# Mutating a helical minibinder against ribosome-binding factor A

The target is ribosome-binding factor A.

Target sequence: MPEHRARTYHRNRVAQSFSEEIGAMLEGELSDPRIFPSVVTEVVLAPGGKSARVFVAVTGGEEEEASTLAALTTARAFIRSQIRERMGVRHVPELSFAIDRSEKMTGRMEELLDRNRKREKKRAATAQPEQPPTPPTTPDPA

Starting binder: DGERLRRFLGFLYRLEDALAVHLRRIAETRRAYEQARRDGDDEDAAAFLALLQERQASYRFFKQVLKVKRARWRRLRREYLARVRARGGR

Predicted starting complex, target first:
Amino acid sequence: MPEHRARTYHRNRVAQSFSEEIGAMLEGELSDPRIFPSVVTEVVLAPGGKSARVFVAVTGGEEEEASTLAALTTARAFIRSQIRERMGVRHVPELSFAIDRSEKMTGRMEELLDRNRKREKKRAATAQPEQPPTPPTTPDPA
Amino acid sequence: DGERLRRFLGFLYRLEDALAVHLRRIAETRRAYEQARRDGDDEDAAAFLALLQERQASYRFFKQVLKVKRARWRRLRREYLARVRARGGR
């Protein structure tokens, strides 16, 4: 892969630097209780560098995701000021935050659920399962 | 910096707490799935199975995140203690 273009390499390095700095802030430096434990999964810089989209994966479900997204959005000015200070840059892109749900695989599971629901409705009048399903082993409950 | 280590450890504790909540939600979802199966409610059973699989995948991801970040915290702690020892030995 040594022939990757210098423009792509430089953009990836800048995005990685933002990812690392924002990631560090998520590791105990933002005190807002609305922020649930989360990680930065990707930073995408717009052409021209005026804006950046920051993808985060958040522990928990929709409620925790919405709470964290709102808090990060409220904290944009503070986060930009910290990036400016830590990286020594005069201009920090406008930040937008988005939830990364790829680790949950929700799109694939919703498709399977929809297909299964349709099949089971057609069969539901006569069949009743006798045994519980045997899904993969789950961790013990708390 | 000792302050950074302390804040990072605090984050690790919060992540552990969040994973414990996640485990409780997985257990609740599994029970709902099993009840729907016993009731013959195939529509609900499919919905709960999908939610269960989603929650299990998210748990596995963040459990791995915790593992990686604990290792980094332990390394950073060792480096910090080595710096303190070197400074005090001079």

Every structure and binding verdict here comes from a computed prediction of the interface, and none from measurement.

## Around target P37 and away from the contact face

The first mutant is L15M+D39A. In the starting binder, which serves as the reference, L15 rests on target P37 and D39 has no lasting contact. With these mutations, the binder is predicted to bind as readily as before. M15 still covers P37 and A39 stays free, so methionine seems an adequate nonpolar partner for the proline ring.

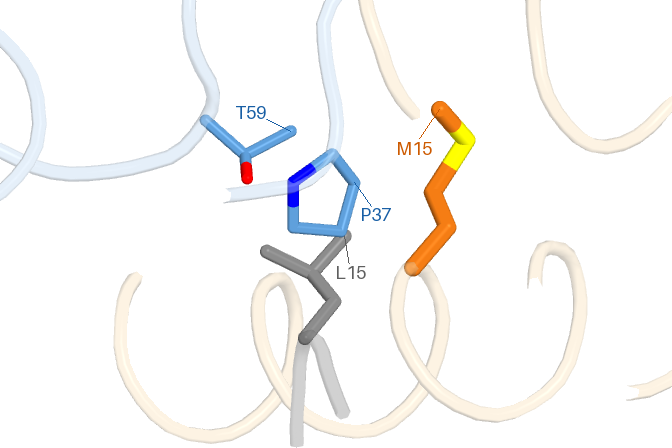
L15M beside target P37 and T59, with the old side chain in gray, the new one in orange and target residues in blue. In every panel, a dashed line is a polar contact in that particular model; the discussion ignores those that don't recur across predictions.

D42A removes a charge from binder helix 2, at a position with no steady target partner. The computed result is essentially unaltered binding. A42 finds no partner either. The binder shifts, parting its E54 from target K104 and its F61 from target E103, which suggests that these contacts are dispensable.

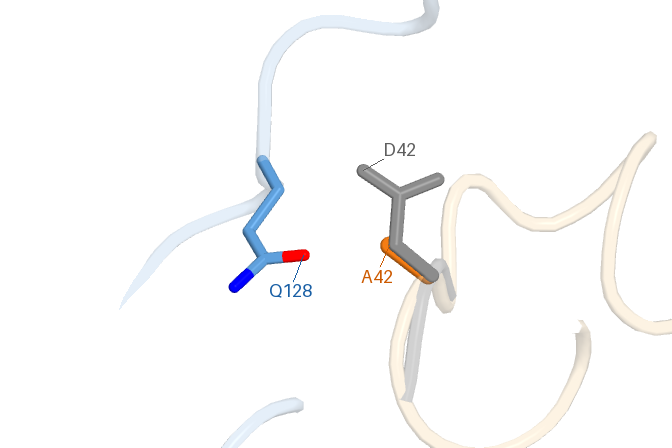
D42A with target Q128.

Y33F takes the hydroxyl off a helix 1 tyrosine that lies outside the interface. The predicted effect on binding is negligible. F33 also stays clear of the target, so there is probably little to gain or lose.

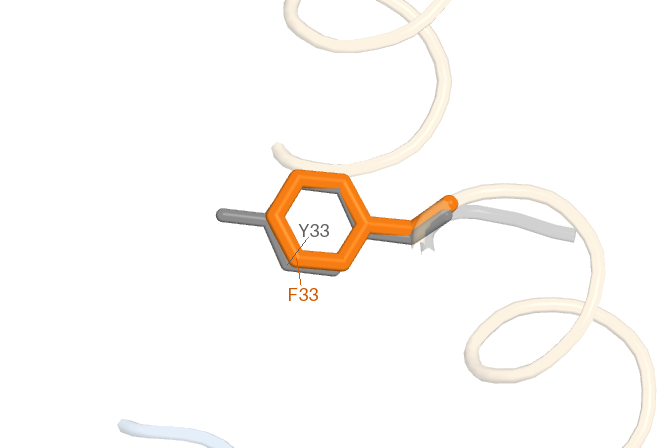
Y33F, with no target residue near enough to draw.

## Beside target V39, and the outer positions of helix 1

In L23I+F61K, binder L23 has no regular contact, while F61 lies against target V39 and E103. The predicted interface is far worse than that of the reference. I23 remains unengaged, and K61 forms a salt bridge with E103 but leaves V39. Binder Q35 also meets target R123. An exposed ion pair may be a poor trade for an aromatic ring on valine, although the two mutations are not separated.

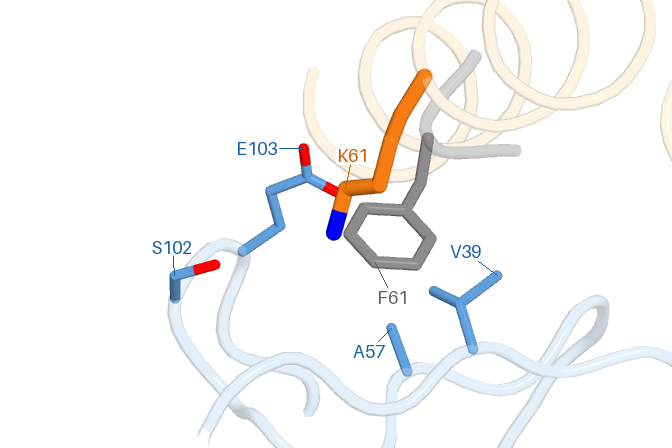
F61K among target V39, A57, S102 and E103.

A27V+R30T changes two helix 1 residues, neither in steady contact with the target. In the model, the pair appears neutral for binding. V27 and T30 are no more involved, which probably explains why these β-branched side chains are tolerated.

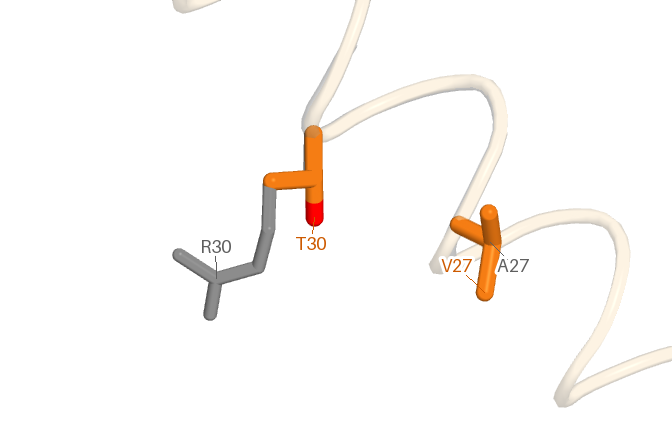
A27V and R30T, with no target residue in drawing range.

S58T+F61K alters binder S58, which touches target K104, and again replaces the ring next to target V39 and E103. This binder is predicted to bind much less readily. T58 loses K104, K61 only grazes target T41 and A57, and binder F62 picks up V39. F61K is common to two large losses, making it the likely cause, though it is never tested alone.

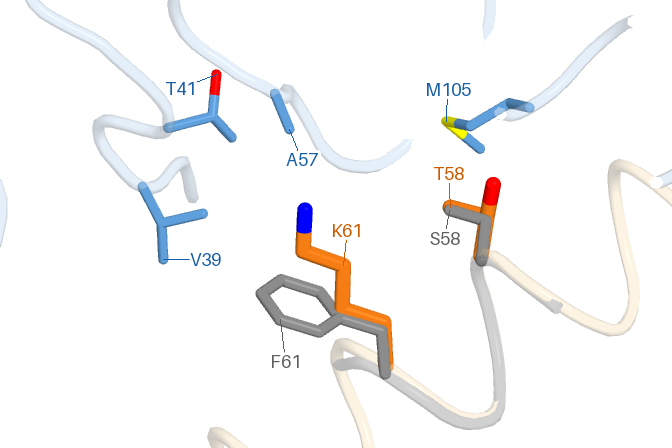
F61K and S58T with target V39, T41, A57 and M105.

## Helix 1 along the target's loops

H22M replaces a binder histidine that only brushes target G60. The computation gives tighter binding, and this mutant becomes the reference. M22 settles against target T59, which binder A18 and F62 also contact. The flexible side chain probably fits this loop better than the rigid imidazole does, turning a marginal contact into a steady one.

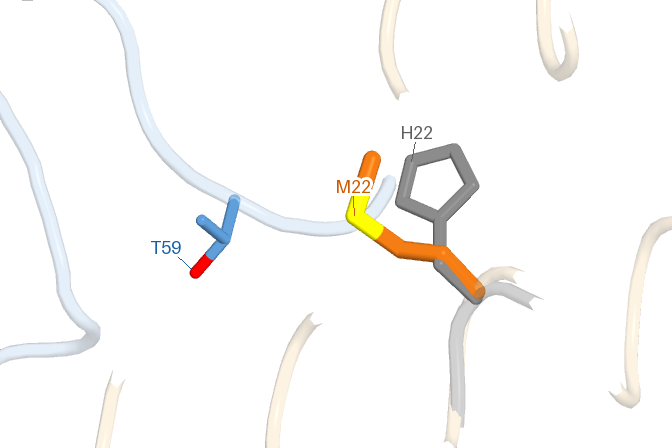
H22M next to target T59.

F11Q+E54P changes binder F11, which spans target L26, E27 and P37, and binder E54, which leans on target K104. The pair is predicted to be strongly unfavorable. Q11 reaches E27 and G28 but neither nonpolar residue, and P54 has no partner. Binder R7, F8 and A57 lose contacts, while R14 gains a hydrogen bond to the target I35 backbone and F62 meets target S38. Lost hydrophobic burial and a helix-distorting proline are both plausible causes.

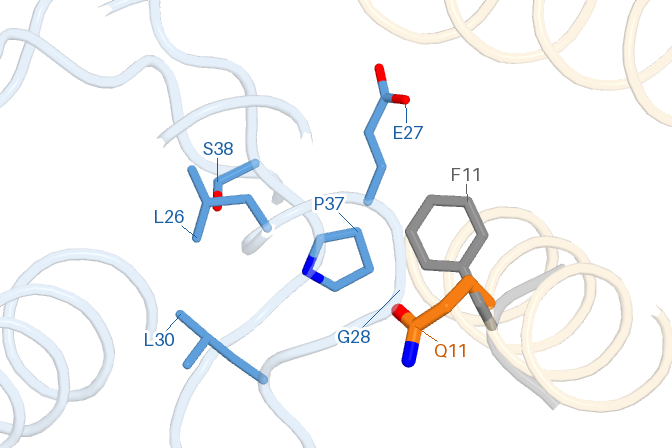
F11Q among target L26, E27, G28, L30, P37 and S38.

F8L replaces the binder ring lying against target E27. The modelled interface is about equal to that of the reference. L8 keeps the contact, and binder R7 adds one with target E29. Aromaticity seems unnecessary at position 8.

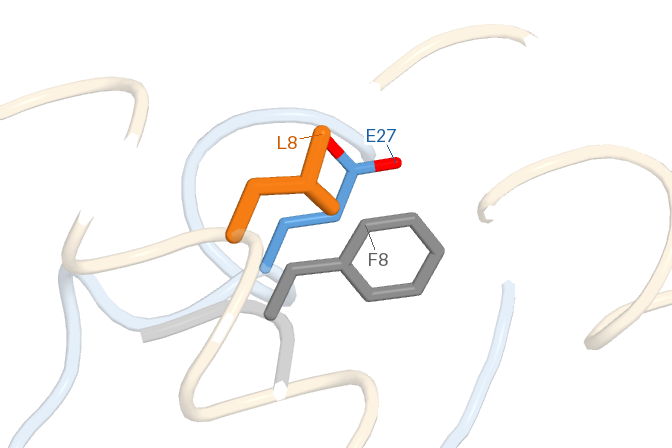
F8L beside target E27.

## Helix 2 near target K104 and E110

A57L enlarges a binder alanine that touches target K104. The mutation appears to leave predicted binding where it was. L57 makes no steady contact, and binder F61 leaves target E103. Meanwhile, binder R14 engages target P37 and the I35 backbone, and F62 reaches target V39. These small rearrangements may cancel out.

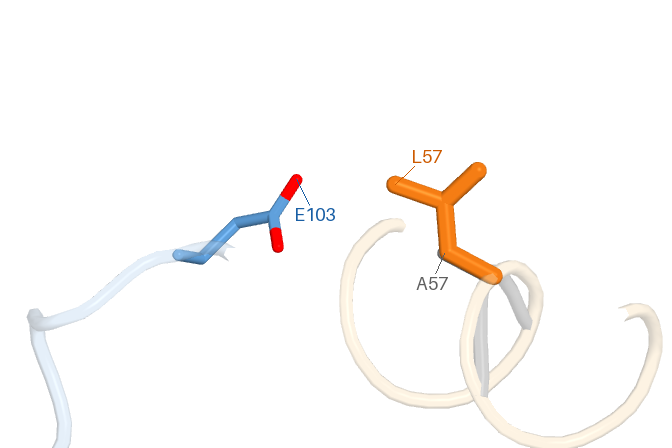
A57L with target E103.

In R60H+Q64A, binder R60 starts in a salt bridge with target E110, and Q64 has no partner. The mutant is expected to bind much as the reference does. H60 only skims E110, A64 is free, and binder V65 loses target V39. The salt bridge seems to add little, as is common for ion pairs exposed to water.

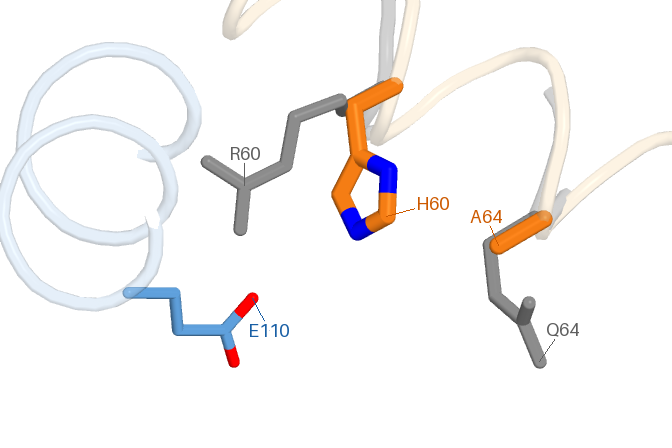
R60H and Q64A with target E110.

R14K+E54R changes binder R14, here in faint contact with target G28 and P37, and E54, which rests on target K104. Computed binding is again about the same. K14 brushes P37 and R54 still lies against K104, while binder A57 and F61 lose target K104 and E103, respectively. Tolerance of this charge reversal suggests that position 54 does not depend on attraction to the lysine.

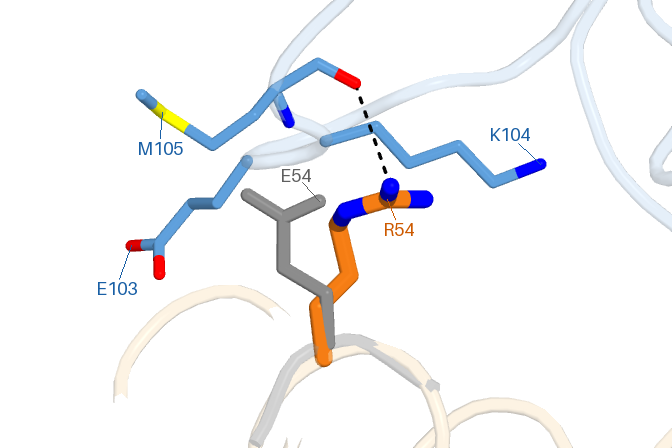
E54R near target E103, K104 and M105.

Q64I puts a hydrophobic side chain at a binder position with no target partner. No appreciable effect on binding is predicted. I64 finds nothing to cover, like the alanine tried there. The contacts of binder A57 with target K104 and F61 with target E103 lapse again, apparently at little cost.

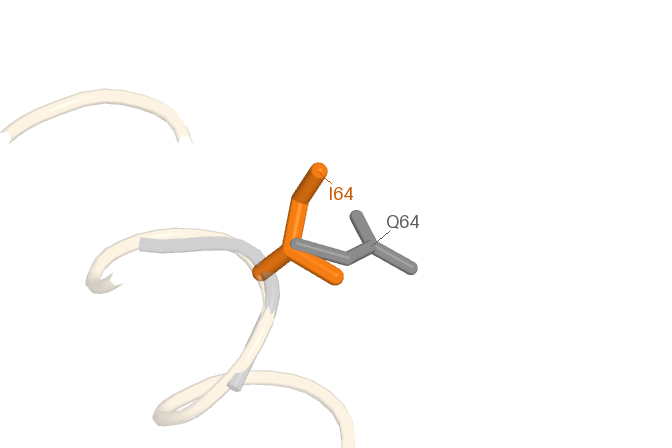
Q64I, with no target residue close enough to show.

## Helix 1 from target E27 to G60

F11H+A18V changes the binder ring on target L26, E27 and P37, along with the alanine between target P37 and T59. The predicted interface falls far below that of the reference. H11 keeps only E27, while V18 retains both partners. Binder L15 comes off P37, and the salt bridge from binder R25 to target E64 opens. Both polar replacements of F11 give up L26 and P37, suggesting a need for nonpolar bulk, but crowding by valine could also contribute.

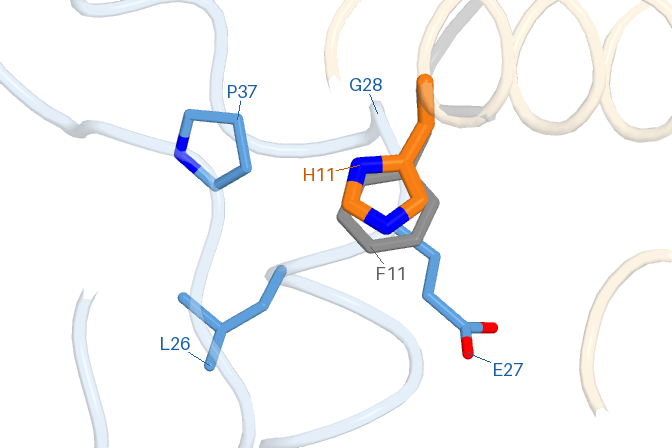
F11H with target L26, E27, G28 and P37.

R4A+M22R changes binder R4, which pairs with target E29 but sits near the like charge of target R86, and M22, which rests on target T59. In the model, this appears to compromise binding severely. A4 has no contact, R22 moves to target G60, and binder R25 loses target E64. Arginine may be too long for this loop or repel its binder neighbor R25, though the lost E29 salt bridge could matter too.

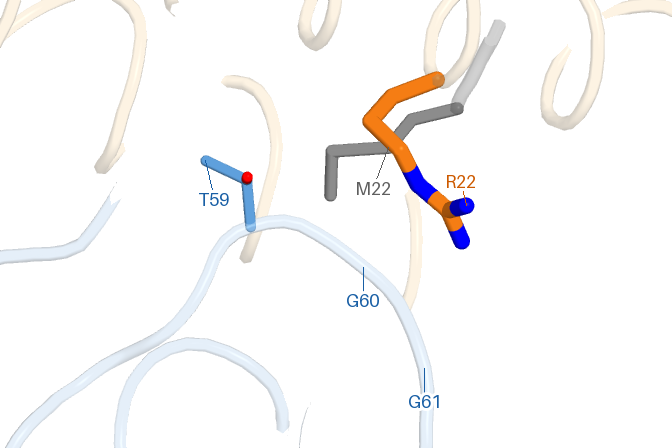
M22R beside target T59, G60 and G61.

F8I is another replacement for the binder phenylalanine against target E27. The binder is predicted to bind about as readily as before. I8 hardly reaches E27, and binder A57 loses target K104. Together with F8L, this suggests that close packing at position 8 contributes little.

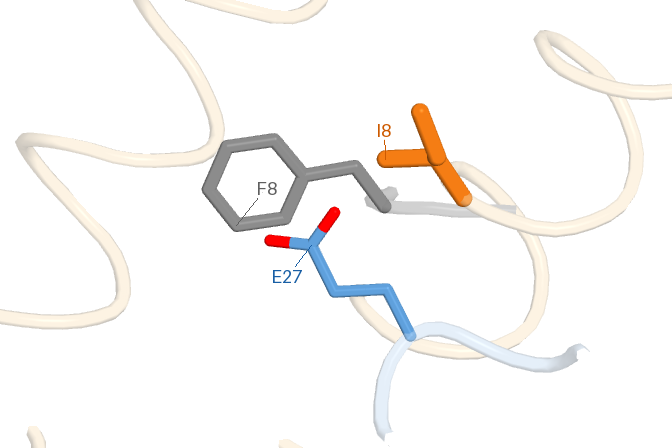
F8I beside target E27.

M22D+W73Y replaces the binder methionine on target T59 and a tryptophan with no steady contact. The calculation returns roughly unaltered binding, so the reference keeps M22 and W73. D22 hydrogen-bonds to the backbone of target G60, while Y73 stays unengaged. That bond may make up for the lost packing, so position 22 apparently need not be hydrophobic.

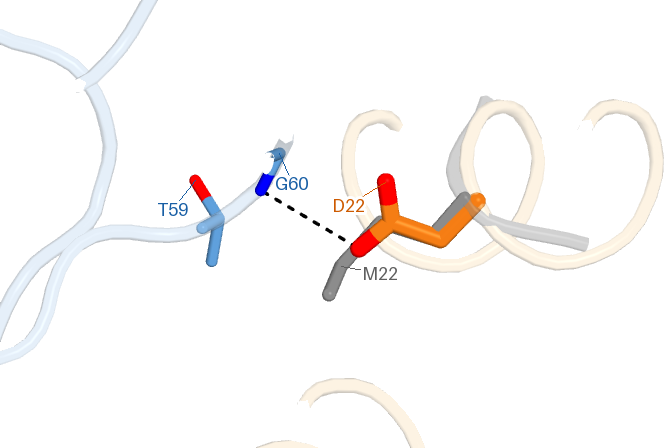
M22D with target T59 and G60.

## Helix 2 at target E27 and beyond

K69N shortens a binder lysine that both lies against target E27 and forms a salt bridge with it. The prediction for binding is strongly unfavorable. N69 holds no target contact, and the binder adopts a different pose. As a single mutation, this isolates position 69: the lysine's reach and positive charge probably anchor helix 2 on the glutamate.

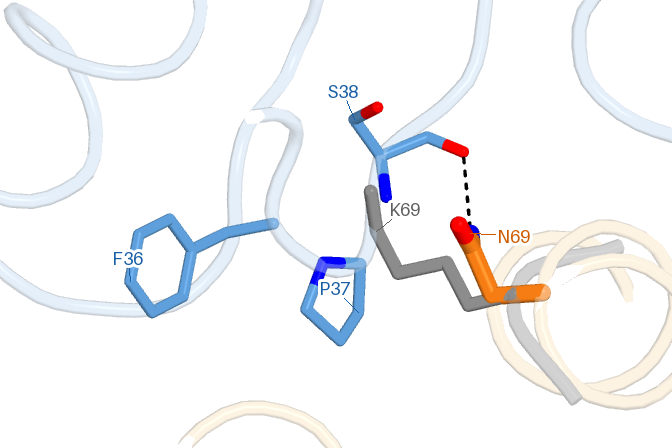
K69N with target F36, P37 and S38.

L76E+R77H changes two helix 2 residues with no lasting target contact. The predicted interface is better than that of the reference, and both mutations are carried forward. The pose shifts, but neither E76 nor H77 engages the target. The contacts do not explain the gain, and neither mutation can be credited alone.

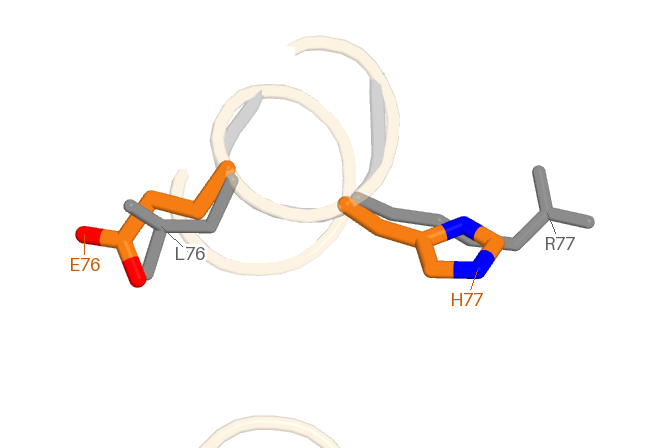
L76E and R77H, with no target residue near enough to draw.

## What the target wants from a binder

The best design is the starting binder with H22M+L76E+R77H. It is predicted to bind far better than the start, and its interface is modelled with confidence.

Final binder: DGERLRRFLGFLYRLEDALAVMLRRIAETRRAYEQARRDGDDEDAAAFLALLQERQASYRFFKQVLKVKRARWRREHREYLARVRARGGR

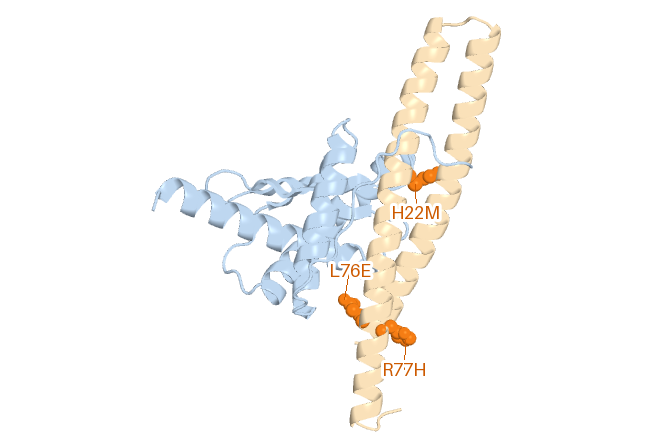
The final complex, with the target in pale blue, the binder in pale orange and the side chains that differ from the start as orange spheres.

The predictions favor a nonpolar core, with binder F11 over target L26 and P37, and binder F61 against target V39 and, in the final model, M105. Every mutant with a polar or charged residue at either position has much weaker predicted binding, though each carries a second mutation. Binder L15, which can also be methionine, and A18 help cover P37. Binder F62 lies along target A57, V58 and T59, but is never mutated.

At binder position 22, the predictions favor a side chain that fits the target's T59–G60 loop. Methionine improves on histidine, and aspartate, tested alongside W73Y, does about as well as methionine.

Around the core, they favor long, positive side chains facing particular target glutamates. The clearest case is binder K69 on target E27. Binder R72 on the same glutamate and R25 on target E64 persist in the final model, though their value is untested. The binder's contacts with target E103, K104 and E110 seem expendable, and its position 8 accepts leucine or isoleucine. The E76 and H77 pair is favored for reasons the contacts do not reveal.

The predictions argue against shortening K69 to asparagine or making positions 11 and 61 polar. Less certainly, since each comes with another mutation, they also disfavor proline at 54, valine at 18, arginine at 22 and the loss of R4.